# A minibinder on a staphylococcal siderophore transporter protein

The surface this binder covers mixes aromatic side chains with charged ones, spread over loops, strands and helices. It belongs to the cobalamin/Fe3+-siderophore ABC transporter periplasmic protein from Staphylococcus. All structures and binding effects described here are computational predictions, with no experimental measurements behind them.

Target sequence: MKKYIFLFIAVLLVLTGCSQDKSTSSKDTKTFETKSGEKVKIPKNPKRVVVLTSNGGNFKDLGVTPVGIDADFPKSKYVNEKGSKRVGSEDVESVAKLKPDLILTYDVNTKIKKYKKIAPTIPIKYTDYSYKEMHLAIGKILNKEQKAKDQIKDLENQLQQDGQDIKQKIGKNKTFTVMEIQPKQLSIFGENFGRGTPIIYQEYKFPFPKGAKDGLAKNGFKKIPYEQYNKYAADYVLIPTDSGKAESNDFTKSELWKNQEAYKNKHVYYYSKDEATYSNPTSLEKLSSHFKDMLTH

The starting binder, 77 residues long: MSFEELKKALKELVEEAYDPIIKALLKRIAEKAEEVEDKEKAKEIIKEALKIVEKYKDMGDFEEAVEELKKLLKELE

Predicted complex (target, then binder):
């Protein structure tokens, strides 16, 4: 009789110990607050993260491979997806099968209530964050805040050096236009749009053309008809495209475009939209290196 | 009213979203609309699209498509 009592106690202690590792107990949790004021209790050290935003690369840069990433964002050679499964952002069943301990998603995701039943879920309004603030926030989520700070500092130093190298080659007061070409219109990008515009305008600090000063920088982009292009004519033009290469369209065939000084001087550069989509430190460092290579050679 | 008008309005909404994050979100909604076969699902799709553009109205040139979606939503009542 006494033997069975001791065996029963030992088995009970082992079972109790095993269940603690997967607990969402308050001992192993912290509160993360979004800039929108949402407070979420999350694991202190998340390990199985599903990232239903464009930020899979930020997690990877901080040494955490997401178990799931959002299938709606493009592949980039600058973001290593090895070890991550692409899942639909509304595919609750596929997300659940990944057994996440944290879900990061946009605040407009219609499945947030269902995701909160699976794991702690952080809803992000992405326009609340600069690219640096987003990386720092992910650092806080991962309990890797100092690493995130160091990565941002190293990135700033590298980008500012790349900017100085470019300025030494081409001049510090050359104007830049970053734009996409649409079937009947141009999208002219401001300093905080993405597509590498924070690199060009915020880190390198190249000026906009004179005609763009009146409102472009504040709102991120401006849509104009082709015939208004001369207002935004610049010494250098950067054009992200699907192929990363020059594309033929009604604008690029036009005499208006072919008469531009930037076109005649061969100061028109093309790069990949997909590779310029992401703003994690690795992607921005590599995109800046690409810009330096294009602009100095 | 037709589901073809809904598909066209959502396709336009995707085209007017120049921010890649909002474009990806709206593209998913437009893809759901390609399979819509009933009035209640059409209403859900319209409401989902309108919620996104209301919250992120500065991320695209949405005014015309929003007006068309609101008109279509009213027609489905």
């Amino acid at each position: 009789m006494k033997k069975y009592i001791f065996l029963f106690i030992a088995v009970l202690l082992v079972l109790t110990g095993c269940s603690q590792d997967k607990s969402t107990s308050s001992k192993d949790t912290k509160t993360f607050e979004t800039k929108s004021g949402e407070k979420v209790k999350i694991p202190k050290n998340p390990k199985r993260v599903v990232v239903l935003t464009s930020n899979g690369g930020n997690f990877k840069d901080l040494g955490v491979t997401p178990v799931g990433i959002d299938a709606d964002f493009p592949k980039s050679k600058y973001v290593n997806e090895k070890g991550s499964k692409r899942v639909g952002s509304e595919d609750v069943e596929s997300v659940a099968k990944l057994k996440p301990d944290l879900i990061l998603t946009y605040d407009v995701n219609t499945k947030i209530k269902k995701y909160k039943k699976i794991a702690p879920t952080i809803p992000i309004k992405y326009t609340d964050y600069s690219y640096k603030e987003m990386h720092l926030a992910i650092g806080k989520i991962l309990n890797k805040e100092q690493k995130a700070k160091d990565q941002i500092k190293d990135l700033e130093n590298q980008l500012q050096q790349d900017g100085q190298d470019i300025k030494q080659k081409i001049g510090k007061n050359k104007t830049f236009t970053v734009m996409e070409i649409q079937p009947k219109q141009l999208s002219i990008f401001g300093e905080n749009f993405g597509r590498g515009t924070p690199i060009i305008y915020q880190e390198y600090k190249f000026p906009f053309p004179k005609g763009a000063k009146d409102g472009l920088a504040k709102n991120g982009f401006k849509k104009i008809p082709y015939e208004q292009y001369n207002k935004y004519a610049a010494d250098y033009v950067l054009i992200p495209t699907d192929s990363g290469k020059a594309e033929s369209n009604d604008f690029t065939k036009s005499e208006l475009w072919k008469n531009q000084e930037a076109y005649k001087n061969k100061h028109v550069y093309y790069y990949s939209k997909d590779e310029a989509t992401y703003s994690n430190p690795t992607s921005l460092e590599k995109l800046s290196s690409h810009f330096k290579d294009m602009l100095t050679h | 009213m037709s589901f073809e008008e809904l598909k066209k309005a959502l396709k336009e909404l995707v085209e007017e979203a120049y921010d890649p994050i909002i474009k990806a979100l709206l593209k998913r909604i437009a893809e759901k609309a390609e399979e819509v076969e009933d009035k209640e699902k059409a209403k859900e799709i319209i409401k989902e699209a309108l919620k996104i553009v209301e919250k992120y109205k500065d991320m695209g040139d949405f005014e015309e498509a929003v007006e068309e979606l609101k008109k279509l939503l009213k027609e489905l009542e």

The binder's second helix lies along the target's Phe73, Tyr106 and Tyr126, and the loop before it reaches toward Phe193 and Phe221. Its third helix covers the target's Asp107 and Val108. Each variant is made from the running best, initially the starting binder, and compared with it. Substitutions always refer to binder residues.

## The loop at position 18 and the Tyr126 patch

Tyr18Trp is predicted to impair binding. In its loop, the binder's Tyr18 rests against the target's Gln182, Ser187, Phe193, Phe221 and Lys223 and hydrogen-bonds to Gln185. Tryptophan keeps most of this packing but loses both glutamines, while the binder's Ile22 and Met59 slip off the target's Tyr126. The larger ring may be hard to fit without shifting its neighbours.

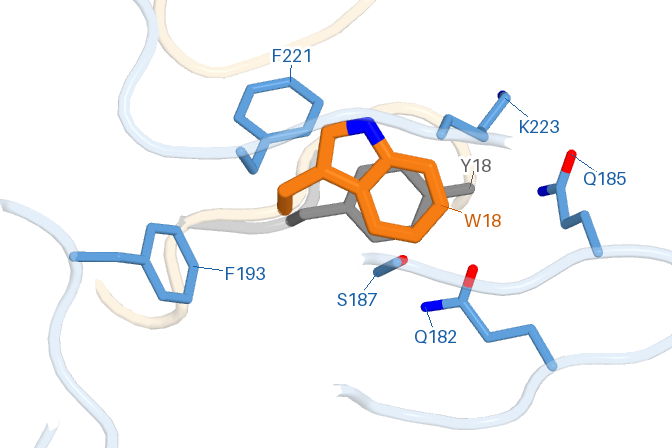
Tyr18Trp, with the old side chain in gray, the new one in orange and the target's Gln182, Gln185, Ser187, Phe193, Phe221 and Lys223 in blue. In every panel, a dashed line is a polar contact in that particular model; the text follows the consensus of the predictions, so the two can differ.

Tyr56Asn, in the third helix, is also predicted to impair binding. The tyrosine hydrogen-bonds to the target's Asp107 and lies against Val108, Lys125, Tyr126 and Thr127. Asparagine only grazes the last two, and the binder's Glu16 loses its salt bridge to the target's Lys223. Asparagine can form hydrogen bonds, but it probably lacks the reach and broad face needed here.

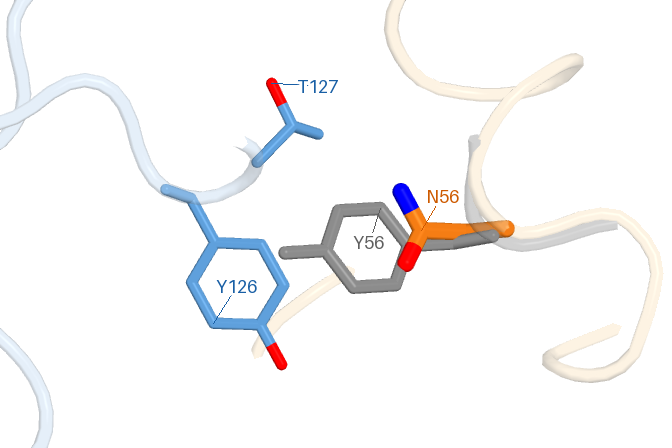
Tyr56Asn beside the target's Tyr126 and Thr127, with the old binder superimposed on the new pose.

With Tyr18Val, binding is predicted to improve greatly. Valine gives up the target's Gln182, Gln185 and Lys223, keeps Ser187, Phe193 and Phe221, and adds Glu180 and Phe189. Its backbone also forms a hydrogen bond to the target's Arg195. Both tryptophan and valine lose the Gln185 bond, so size is a likelier reason for their different outcomes: a compact hydrophobic group may let the loop settle among the phenylalanines. This variant becomes the running best.

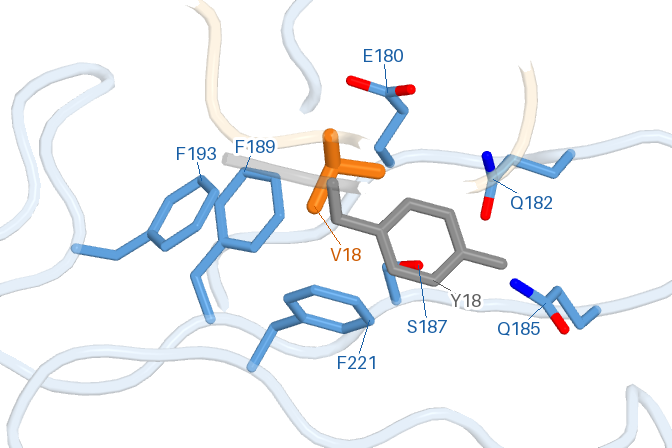
Tyr18Val among the target's Glu180, Gln182, Gln185, Ser187, Phe189, Phe193 and Phe221.

The prediction for Ile22Phe, in the second helix, is impaired binding. Isoleucine sits against the target's Tyr126, whereas phenylalanine hardly meets it. The binder's Ala24 and Lys51 also lose contact with the target's Asp72 and Val108, respectively. The rigid ring seems to fit less well than the branched chain, even with an aromatic partner nearby.

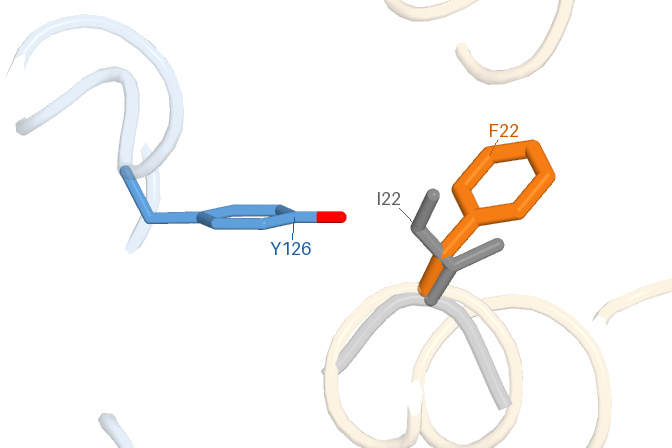
Ile22Phe next to the target's Tyr126.

## The rim around Lys223

Glu16Ala+Asp61Phe+Glu64Arg is predicted to impair binding severely. In the running best, Glu16 of the first helix only brushes the target's Gln182, the loop residue Asp61 touches Lys223, and Glu64 of the fourth helix forms a salt bridge with that lysine. Afterwards, Ala16 hydrogen-bonds to Lys223 through its backbone, Phe61 scarcely reaches Phe221, and Arg64 has no lasting partner. Removing acids and adding a base near a lysine is a plausible cause, although no single substitution can be blamed.

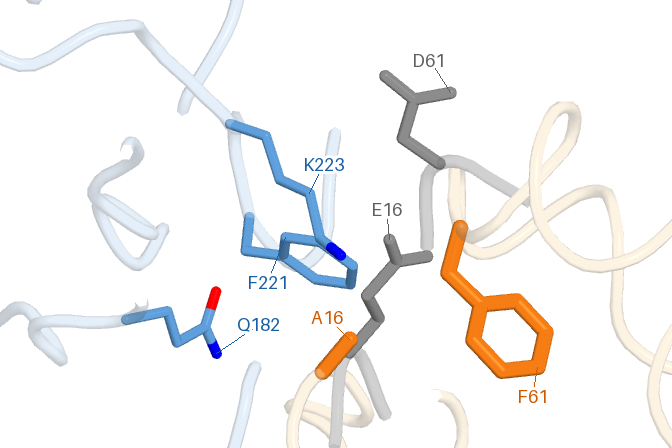
Glu16Ala and Asp61Phe near the target's Gln182, Phe221 and Lys223.

## The face of the second helix

Pro20Glu+Ala24Ile+Leu26Phe is predicted to improve binding. Pro20 lies against the target's Arg195 and Thr277. Glutamate instead touches Lys273 and forms a salt bridge with Arg195, at the price of approaching the like-charged Glu180. Ile24 meets the target's Asp72 and Phe73 as alanine does, but offers more hydrophobic surface. Position 26 has no stable target contact before or after.

Elsewhere, the binder's Glu16 regains its salt bridge to the target's Lys223, and Arg28 gains one to Asp70. The credit cannot be divided among the substitutions, and all three join Val18 in the running best.

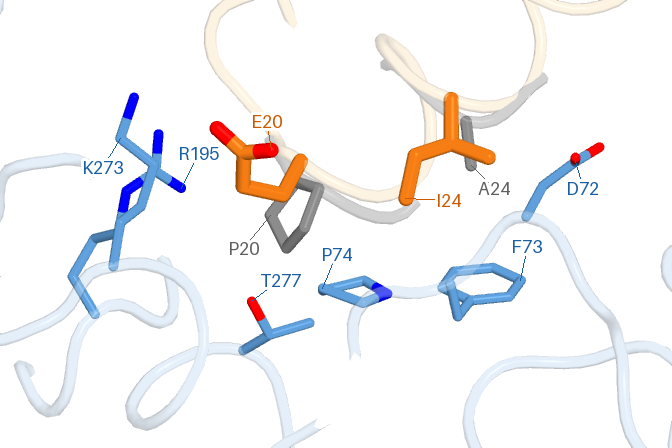
Pro20Glu and Ala24Ile with the target's Asp72, Phe73, Pro74, Arg195, Lys273 and Thr277.

Ile21Lys+Leu25Phe+Asp58Glu leaves predicted binding essentially unchanged. Lys21 loses isoleucine's contact with the target's Ser54 but still lies along Phe73, Tyr106 and Tyr126, presumably using its hydrocarbon stem. Phe25 adds the target's Val108 and Tyr126 to leucine's contact with Tyr106. In a loop, Asp58 makes only glancing contacts, whereas Glu58 forms a salt bridge with the target's Lys125. The added contacts bring no net gain, so the running best stays.

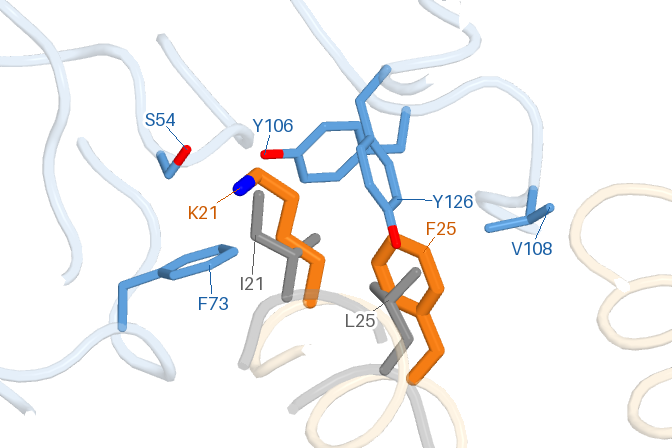
Ile21Lys and Leu25Phe against the target's Ser54, Phe73, Tyr106, Val108 and Tyr126.

Glu20Tyr makes no appreciable difference to predicted binding. Tyrosine gives up the salt bridge to the target's Arg195 but removes the repulsion with Glu180. It hydrogen-bonds to both and also lies against Lys273 and Thr277. These effects may roughly cancel, and Glu20 is retained.

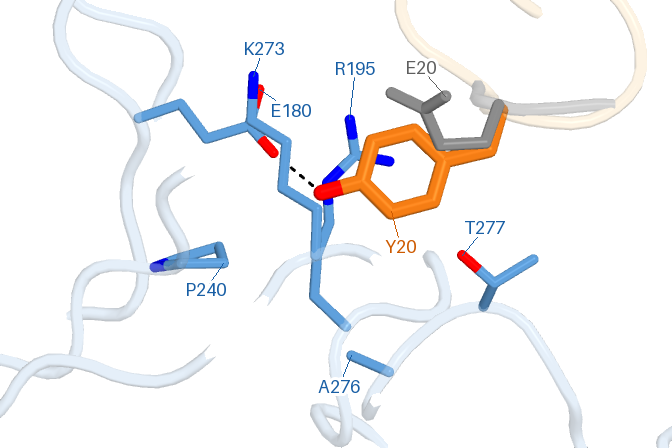
Glu20Tyr among the target's Glu180, Arg195, Pro240, Lys273, Ala276 and Thr277.

Leu25Met+Arg28Leu+Lys32Leu is predicted to impair binding sharply. In the running best, Leu25 touches the target's Tyr106, Arg28 forms salt bridges with Asp70 and Asp72 and a hydrogen bond with Ser89, and Lys32 pairs with Glu90. The variant cannot be placed reliably on the target, so its contacts are unknown. Leucines cannot pair with this acidic patch, which is the likeliest explanation, though the methionine may contribute.

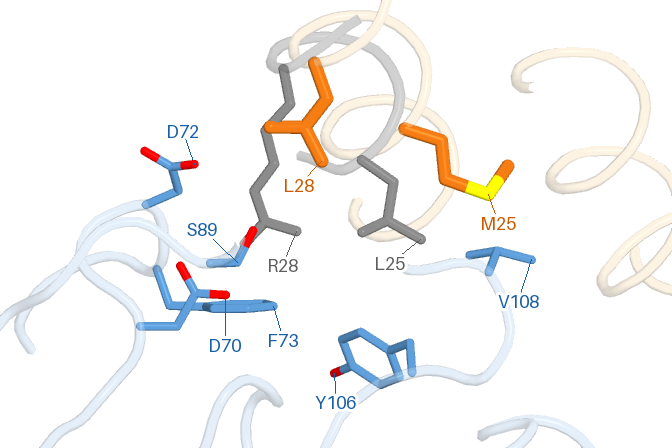
Leu25Met and Arg28Leu near the target's Asp70, Asp72, Phe73, Ser89, Tyr106 and Val108, with the variant superimposed on the earlier design's pose.

For Glu16Lys+Asp19Met+Leu25Phe, the prediction is impaired binding. Lys16 keeps the backbone hydrogen bond to the target's Lys223 but replaces the salt bridge with a like charge. In the loop, Met19 still covers the target's Tyr126 and Phe193 but loses aspartate's hydrogen bond to Tyr126. Phe25 again adds the target's Val108. Because Phe25 also appears in a neutral variant, suspicion falls on the lost polar interactions, without proof for either.

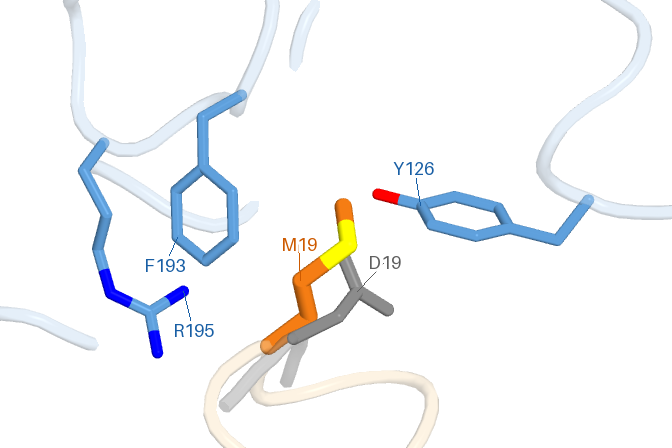
Asp19Met beside the target's Tyr126, Phe193 and Arg195.

Predicted binding holds about level with Ile21Thr. Threonine keeps the target's Tyr106 and Tyr126 while losing Ser54 and Phe73. Together with the earlier lysine, this suggests that position 21 tolerates some variety while the tyrosines stay covered. The running best keeps Ile21.

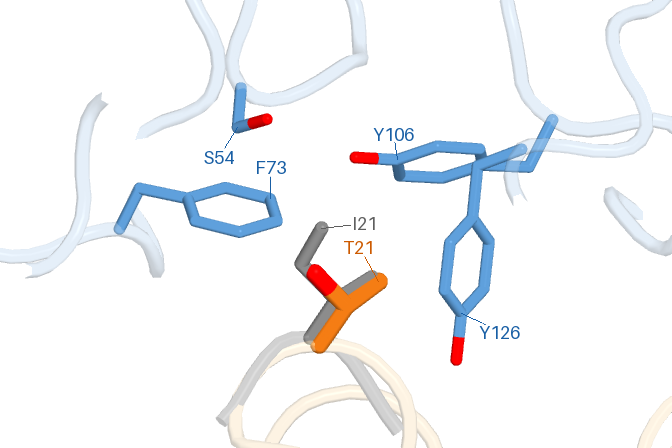
Ile21Thr with the target's Ser54, Phe73, Tyr106 and Tyr126.

## The third helix and the acidic edge

Glu20Tyr+Ile24Ala+Glu48Lys is predicted to impair binding by a wide margin. Tyr20 makes the same contacts as when it is introduced alone. Ala24 keeps the target's Phe73 but loses Asp72. In the third helix, Lys48 still touches the target's Thr110 and replaces a repulsion with Glu90 by a salt bridge, which looks favorable. The contacts therefore explain the size of the drop poorly. Since Glu20Tyr alone is neutral, lost bulk at position 24, the charge reversal at 48, or the combination may be responsible.

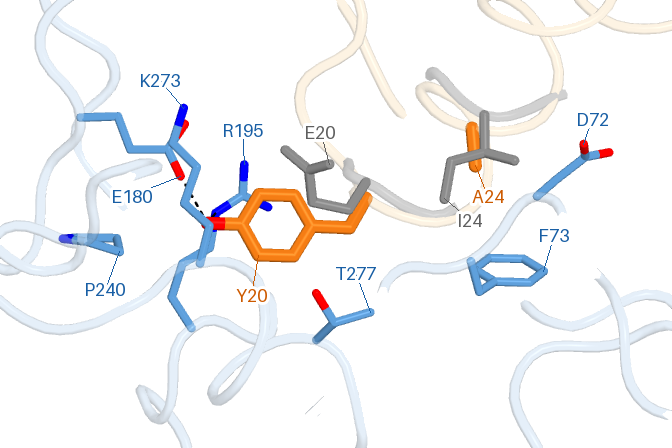
Glu20Tyr and Ile24Ala with the target's Asp72, Phe73, Glu180, Arg195, Lys273 and Thr277.

Tyr56Phe, which removes only a hydroxyl, is predicted to impair binding. The ring still lies against the target's Lys125, Tyr126 and Thr127. It loses Val108, however, along with the hydrogen bonds to Asp107 and the backbone of Tyr126. Read alongside Tyr56Asn, this suggests that the site needs both the ring and its polar tip.

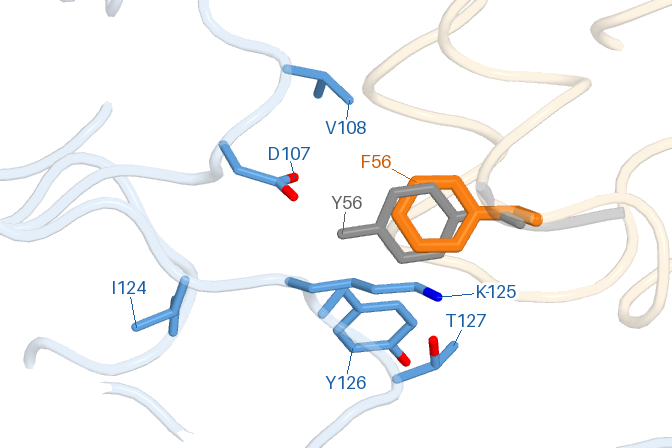
Tyr56Phe beside the target's Asp107, Val108, Ile124, Lys125, Tyr126 and Thr127.

Glu48Phe is predicted to impair binding substantially. Glu48 touches the target's Thr110 and sits near the like-charged Glu90, but with phenylalanine no dependable binding arrangement emerges. A bulky hydrophobic ring may suit this polar edge poorly, though there are no new contacts to confirm it. An apparent charge clash is thus no guarantee that a replacement will help.

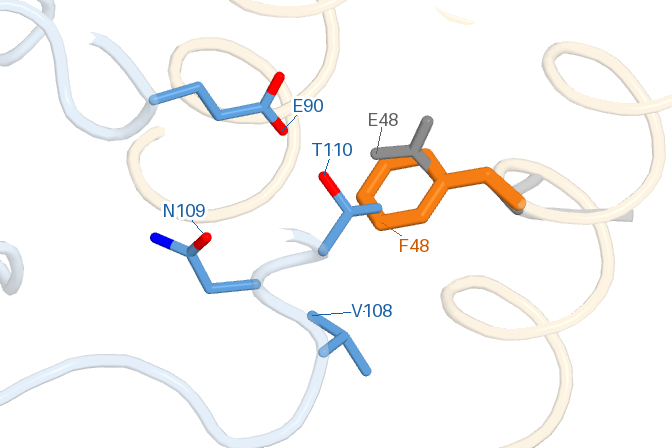
Glu48Phe near the target's Glu90, Val108, Asn109 and Thr110, with the variant superimposed on the earlier design's pose.

## What this surface favors

The best design overall carries Tyr18Val+Pro20Glu+Ala24Ile+Leu26Phe. It is predicted to bind far better than the starting binder, and its interface is modelled with confidence.

Final sequence: MSFEELKKALKELVEEAVDEIIKILFKRIAEKAEEVEDKEKAKEIIKEALKIVEKYKDMGDFEEAVEELKKLLKELE

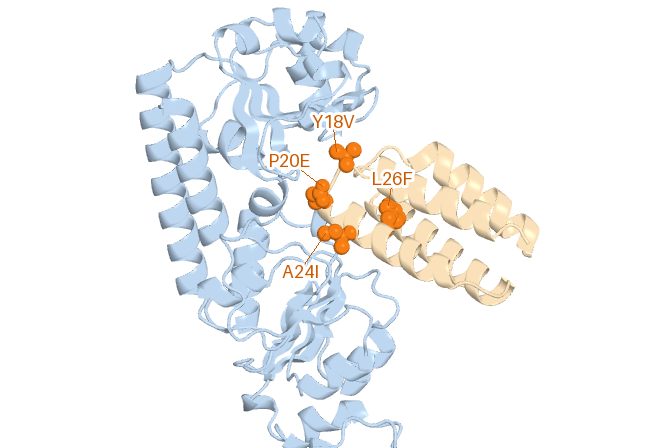
The final complex, with the target in pale blue, the binder in pale orange and the side chains that differ from the start as orange spheres.

The predictions favor a compact hydrophobic residue at binder position 18, among the target's Phe189, Phe193 and Phe221, with its backbone bonded to Arg195. They favor tyrosine at 56, bridging the target's Asp107 and Tyr126. Along the second helix, isoleucine is preferred to phenylalanine at 22, while 20 accepts glutamate or tyrosine and 21 accepts isoleucine or threonine.

Evidence from combined substitutions is less direct. It favors isoleucine at 24 over the target's Phe73, basic residues at 28 and 32 facing Asp70, Asp72 and Glu90, acids near Lys223, and Asp19 bonded to Tyr126. The changes to avoid, by these predictions, are large rings at 18, 22 and 48, loss of the hydroxyl or ring at 56, and wholesale removal of the charges that complement the target's rim.